User: The target is UPF0102 protein H8709_01705, from Eubacteriales.

Target sequence: MSRRDTGRLGEDVCGKVLAAAGYQIVARNYHSRYGEIDLIAQKDGVLAFVEVKARREDSIALPREFVDIKKQRKIIKTALSYLSVTGSPLQPRFDVFEVCLDPSTGKVSGTQHIENAFEAGDIDEIF

Starting nanobody, numbered sequentially like the target: EVQLVESGGGVVQPGGSLRLSCVASRIISKMKMMAWYRQTPGNQRDWLATIYGNNNTFYADSVKGRFTVSRDNAKNTVYLQMNSLRPEDTALYYCRDILNNYWGQGTLVTVSS

Advisor: All structures and binding outcomes here are computed predictions, and none comes from an experiment.

User: Is F58->L an upgrade?

Advisor: No, it is a predicted downgrade. In the starting design, F58 in the binder's CDR2 rests against target T86 and G87, where a helix runs into a loop. With leucine, no reliable binding pose emerges. Glycine leaves its backbone exposed, which may suit a flat ring better than a branched side chain.

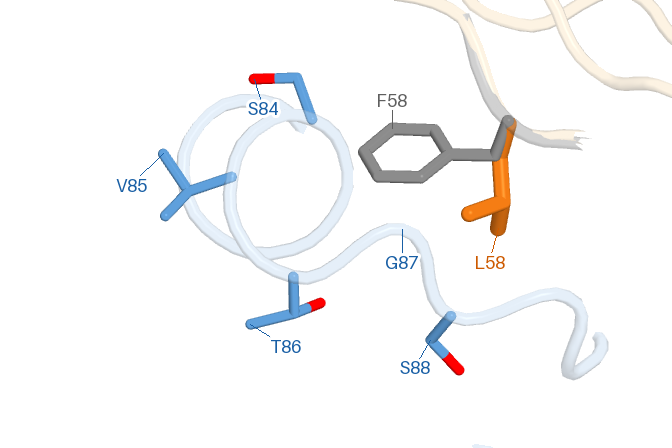
F58->L overlaid on the parent's pose near target T86 and G87, with the old side chain gray, the new one orange and target residues blue. Each close-up shows one of several predicted models, with close polar atoms joined by dashes; the text goes by what most predictions agree on, which may be fewer bonds.

User: I'm tempted to drop N100->T from the panel. Would that mean missing a better binder?

Advisor: No, drop it; predicted binding declines. N100, in the binder's CDR3, only grazes target A120 and G121, and the threonine version cannot be placed with confidence. So light a contact does little to explain the decline. The starting design remains the parent.

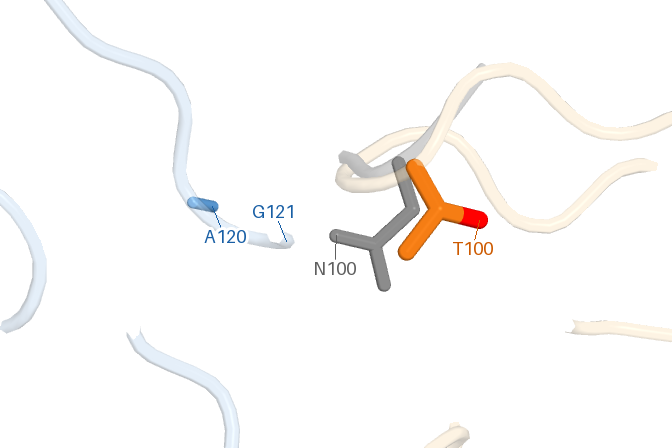
N100->T overlaid on the parent's pose beside target A120 and G121.

User: Does N100->R make this a better or a worse binder?

Advisor: A better binder, by prediction. Where asparagine hardly reaches the surface, arginine lies against target G121 and forms a salt bridge with target D124. Its length and positive charge probably give it access to an acidic partner that asparagine and threonine cannot exploit. This candidate becomes the parent.

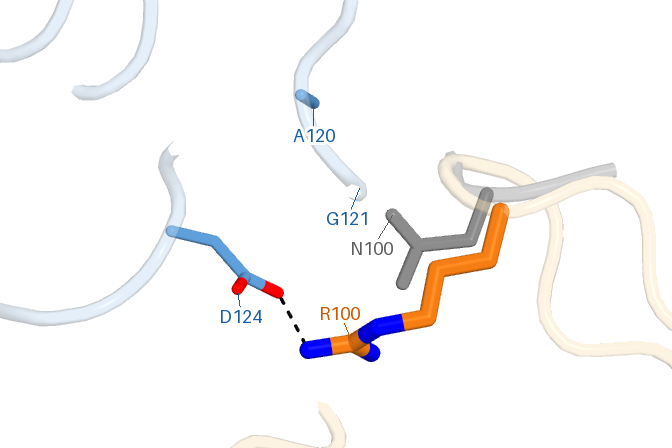
N100->R with target A120, G121 and D124.

User: If we make Y52->V, do we lose affinity?

Advisor: Yes, predicted affinity falls sharply. Y52, in the binder's CDR2, lies against L83 and S84 on the target helix and hydrogen bonds to the L83 backbone. Valine yields no dependable pose, perhaps because it is too small to cover the surface the ring covers.

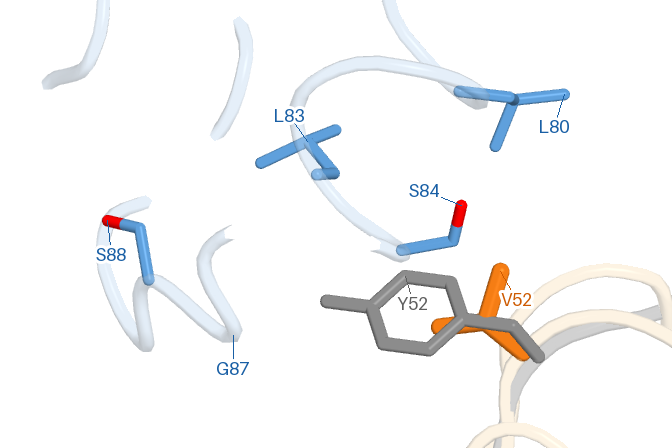
Y52->V overlaid on the parent's pose near target L83 and S84.

User: Does M33->K sacrifice binding strength?

Advisor: Yes, a great deal of it in the prediction. M33, in the binder's CDR1, nestles against target L83 and P92, both nonpolar. With lysine, the placement becomes uncertain. Lysine is similarly long and flexible, so the likely trouble is bringing a charge into a greasy spot.

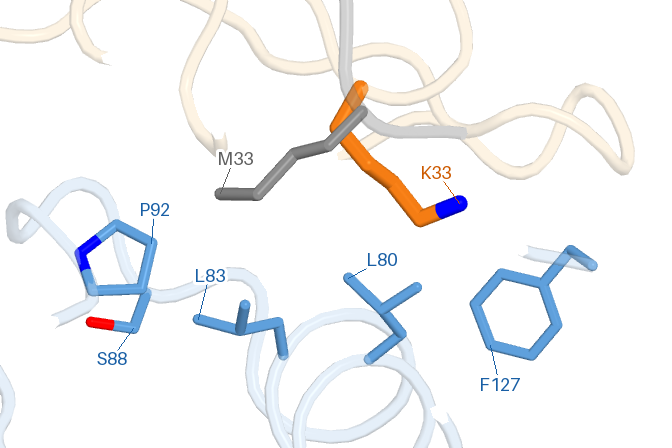
M33->K with target L80, L83 and P92.

User: Is F58->M an upgrade?

Advisor: No, it is predicted to be a large downgrade. In this parent, the binder's F58 covers target S84, T86 and G87, while methionine gives no trustworthy pose. Taken with leucine, that suggests hydrophobicity alone is insufficient here and ring shape matters.

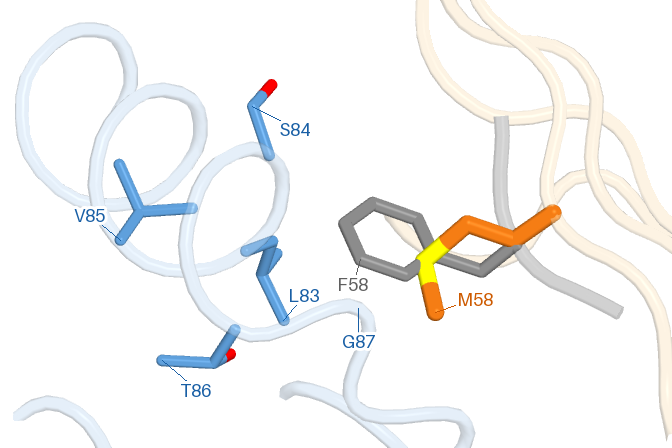
F58->M with target S84, T86 and G87.

User: Would dropping Y52->L mean missing a better binder?

Advisor: No, drop it; modelled binding declines steeply. The binder gives up the tyrosine that sits on target L83 and S84, and no convincing pose results. Leucine is larger than valine, yet also fares badly, so extra aliphatic bulk seems a poor substitute for the ring.

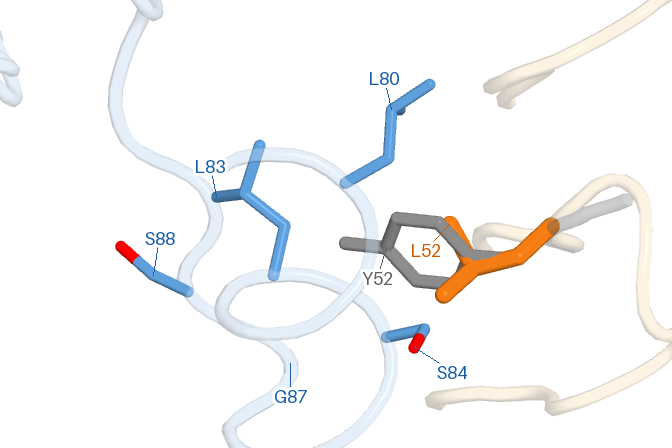
Y52->L overlaid on the parent's pose near target L83 and S84.

User: Is the binder better or worse with K32->Y?

Advisor: Better, according to the prediction. K32, in the binder's CDR1, touches target L80 and F127. Tyrosine keeps both, adds contact with target I126 and hydrogen bonds to its backbone. Binder K30 also gains a salt bridge with target E125. An aromatic ring plausibly suits this hydrophobic cluster better than a charged chain does. Y32 joins R100 in the parent.

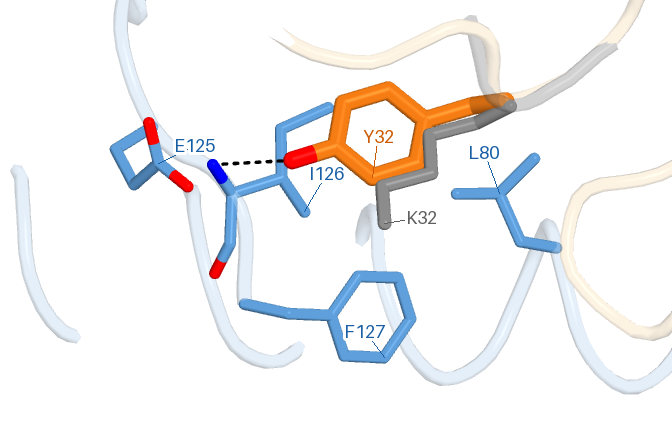
K32->Y with target L80, E125, I126 and F127.

User: If we make I98->S, do we lose affinity?

Advisor: No, we are predicted to gain it. I98, in the binder's CDR3, makes a backbone hydrogen bond to target Q91 and leans on target P92. Serine keeps the bond but leaves P92. Binder L99 also leaves P92 and picks up target I76, while binder Y32 loses its hydrogen bond to I126.

The contacts alone don't explain the gain, though a smaller side chain may let the loop settle more comfortably. S98 is carried forward with Y32 and R100.

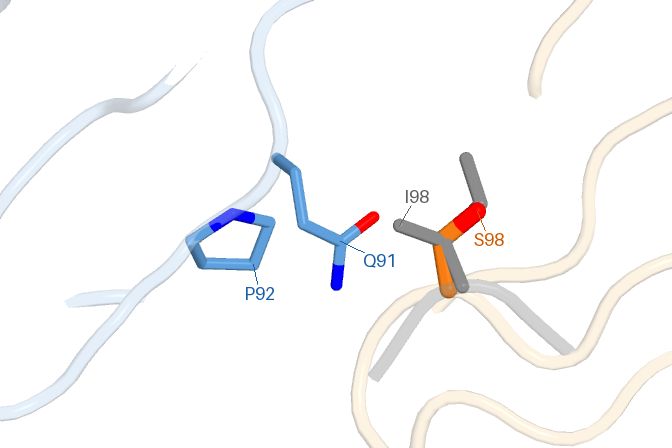
I98->S with target Q91 and P92.

User: Does F58->E sacrifice binding strength?

Advisor: Yes, predicted strength drops heavily. Of the ring's contacts with target S84, T86 and G87, glutamate retains only G87. Binder Y52 also switches its hydrogen bond from the backbone of target L83 to that of S88. A negative charge is probably a poor match for this uncharged helix end and its backbone carbonyls.

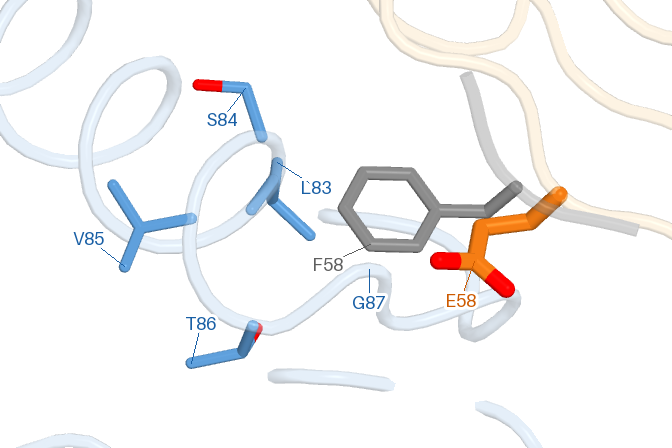
F58->E with target S84, T86 and G87.

User: Is F58->H an upgrade?

Advisor: No, the prediction makes it more of a sidegrade. Histidine stays on target G87 and trades phenylalanine's packing against S84 and T86 for a hydrogen bond to the S84 backbone. Binder Y32 regains its bond to target I126. A polar ring appears acceptable, which supports flatness as the useful feature. The parent keeps F58.

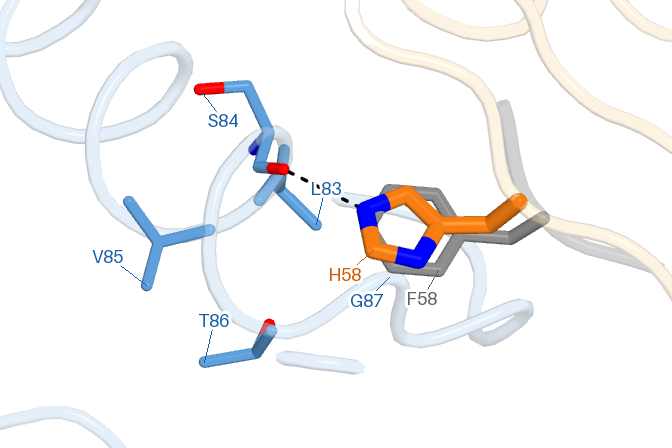
F58->H with target S84, T86 and G87.

User: I'm tempted to drop Y52->N. Would I miss a better binder?

Advisor: No, drop it; computed binding is far weaker. Asparagine loses tyrosine's hold on target L83 and S84 and merely brushes G87. Binder N56 and F58 lose their contacts with S84, and binder framework residue W47 leaves target P89. Binder M33 and F58 now reach P89, and S98 adds a hydrogen bond to target Q91, but these evidently don't compensate. The ring at 52 may help seat its neighbors on the helix.

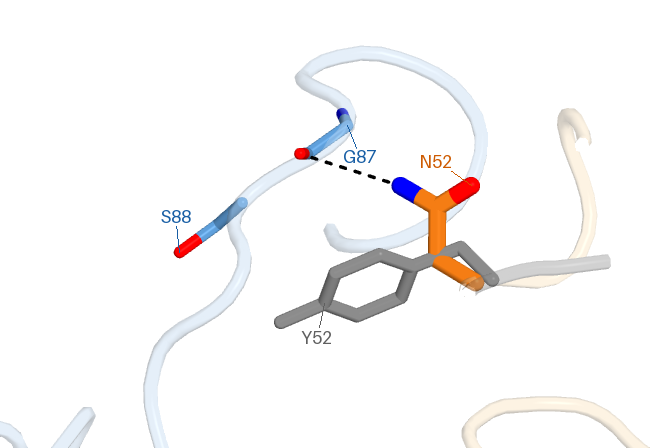
Y52->N near target G87 and S88, with the parent overlaid on the new pose.

User: Does Y52->F give a better or a worse binder?

Advisor: Neither; it stays comparable in the prediction. Phenylalanine still sits on target L83 and S84 but has no hydroxyl to bond with the L83 backbone. Binder N54 loses its hydrogen bond to S84, and binder N101 gains contact with target Q91. The ring therefore seems to supply most of tyrosine's value. The parent keeps Y52.

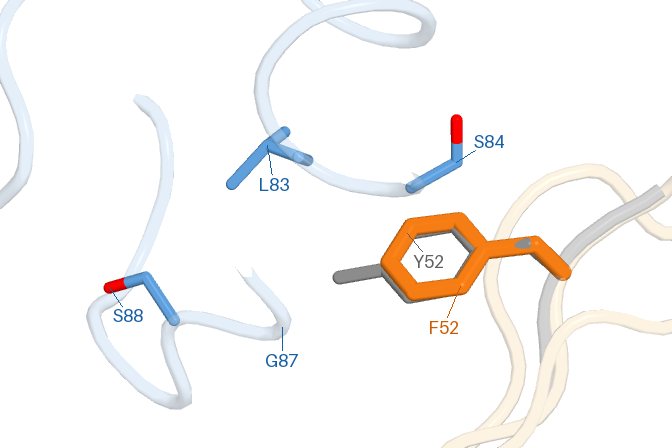
Y52->F with target L83 and S84.

User: If we make Y52->R, do we lose affinity?

Advisor: Yes, predicted affinity falls a long way. Like tyrosine, arginine touches target L83 and hydrogen bonds to its backbone, but it misses S84 and the pose shifts. Binder M33 leaves L83, W47 leaves target P89, and N54 loses its bond to S84. As with asparagine, binder M33 and F58 reach P89 and S98 adds a bond to target Q91. Keeping the L83 hydrogen bond apparently cannot make up for losing the ring.

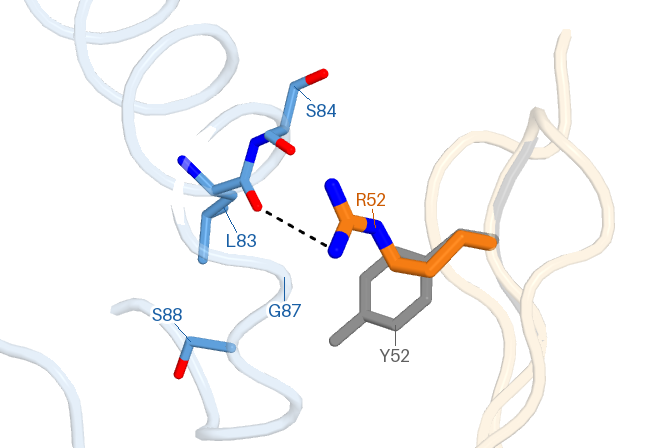
Y52->R near target L83 and S84, with the parent overlaid on the new pose.

User: Does L99->F sacrifice binding strength?

Advisor: Yes, the predicted sacrifice is large. L99, in the binder's CDR3, fits among target I76, L80, F94 and A120. Phenylalanine touches all of these and also reaches target L83, P92 and I126, so lost contacts don't explain the result. The larger, rigid ring may crowd a hydrophobic pocket that leucine already fills well.

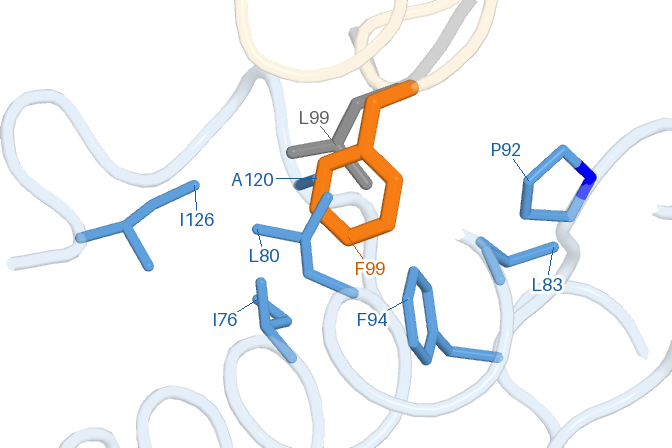
L99->F with target I76, L80, L83, P92, F94, A120 and I126.

User: Is F58->W an upgrade?

Advisor: No, it is a predicted sidegrade. Tryptophan keeps phenylalanine's contacts with target T86 and G87, adds V85, and hydrogen bonds to the S84 backbone in place of packing there. Binder Y32 recovers its bond to target I126, and binder N101 touches target Q91. As with histidine, a ring seems sufficient and the extra contacts bring no clear benefit. The parent is unchanged.

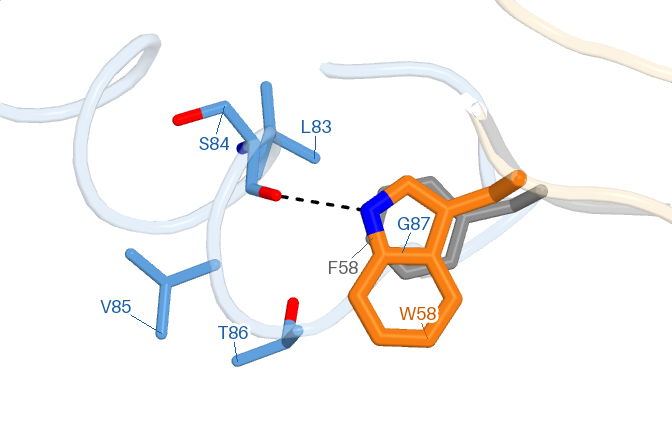
F58->W with target S84, V85, T86 and G87.

User: Which design is best overall, and what does this target want from a binder?

Advisor: The best carries N100->R, K32->Y and I98->S. It is predicted to bind far better than the starting design, with a confidently modelled interface.

Final sequence: EVQLVESGGGVVQPGGSLRLSCVASRIISKMYMMAWYRQTPGNQRDWLATIYGNNNTFYADSVKGRFTVSRDNAKNTVYLQMNSLRPEDTALYYCRDSLRNYWGQGTLVTVSS

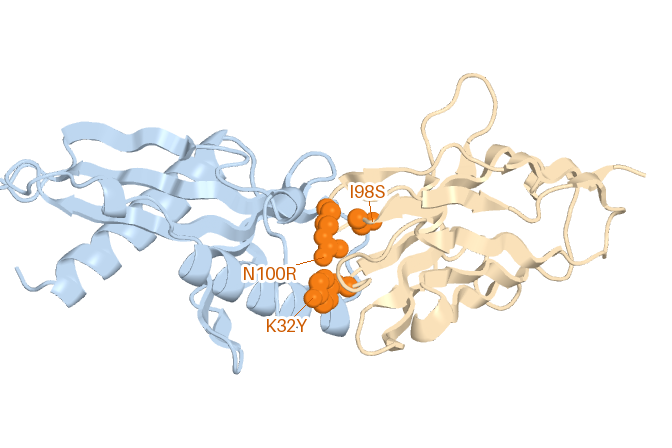
The whole final complex, with the target pale blue, the binder pale orange and the side chains that differ from the start as orange spheres.

The predictions favor nonpolar side chains against the target's hydrophobic face: binder Y32 on L80, I126 and F127, binder M33 on L83 and P92, and binder L99 among I76, L80, F94 and A120. Around the helix end, from target L83 to G87, they favor flat rings: tyrosine or phenylalanine at binder position 52, and phenylalanine, histidine or tryptophan at 58.

In CDR3, they prefer small serine to isoleucine at 98, where the backbone bonds to target Q91, and arginine at 100, beside target A120 and G121. That arginine's salt bridge to D124 is absent from the final model, so it may not be the whole reason for the gain. Binder W47 on target P89, and hydrogen bonds from binder N54 and N56 to target S84 and from binder R96 to target Q91, complete the interface, though no edit tests those residues.

The predictions argue against nonaromatic replacements at binder positions 52 and 58, lysine at 33, threonine at 100, and enlarging L99 to phenylalanine, even though it touches more of the target.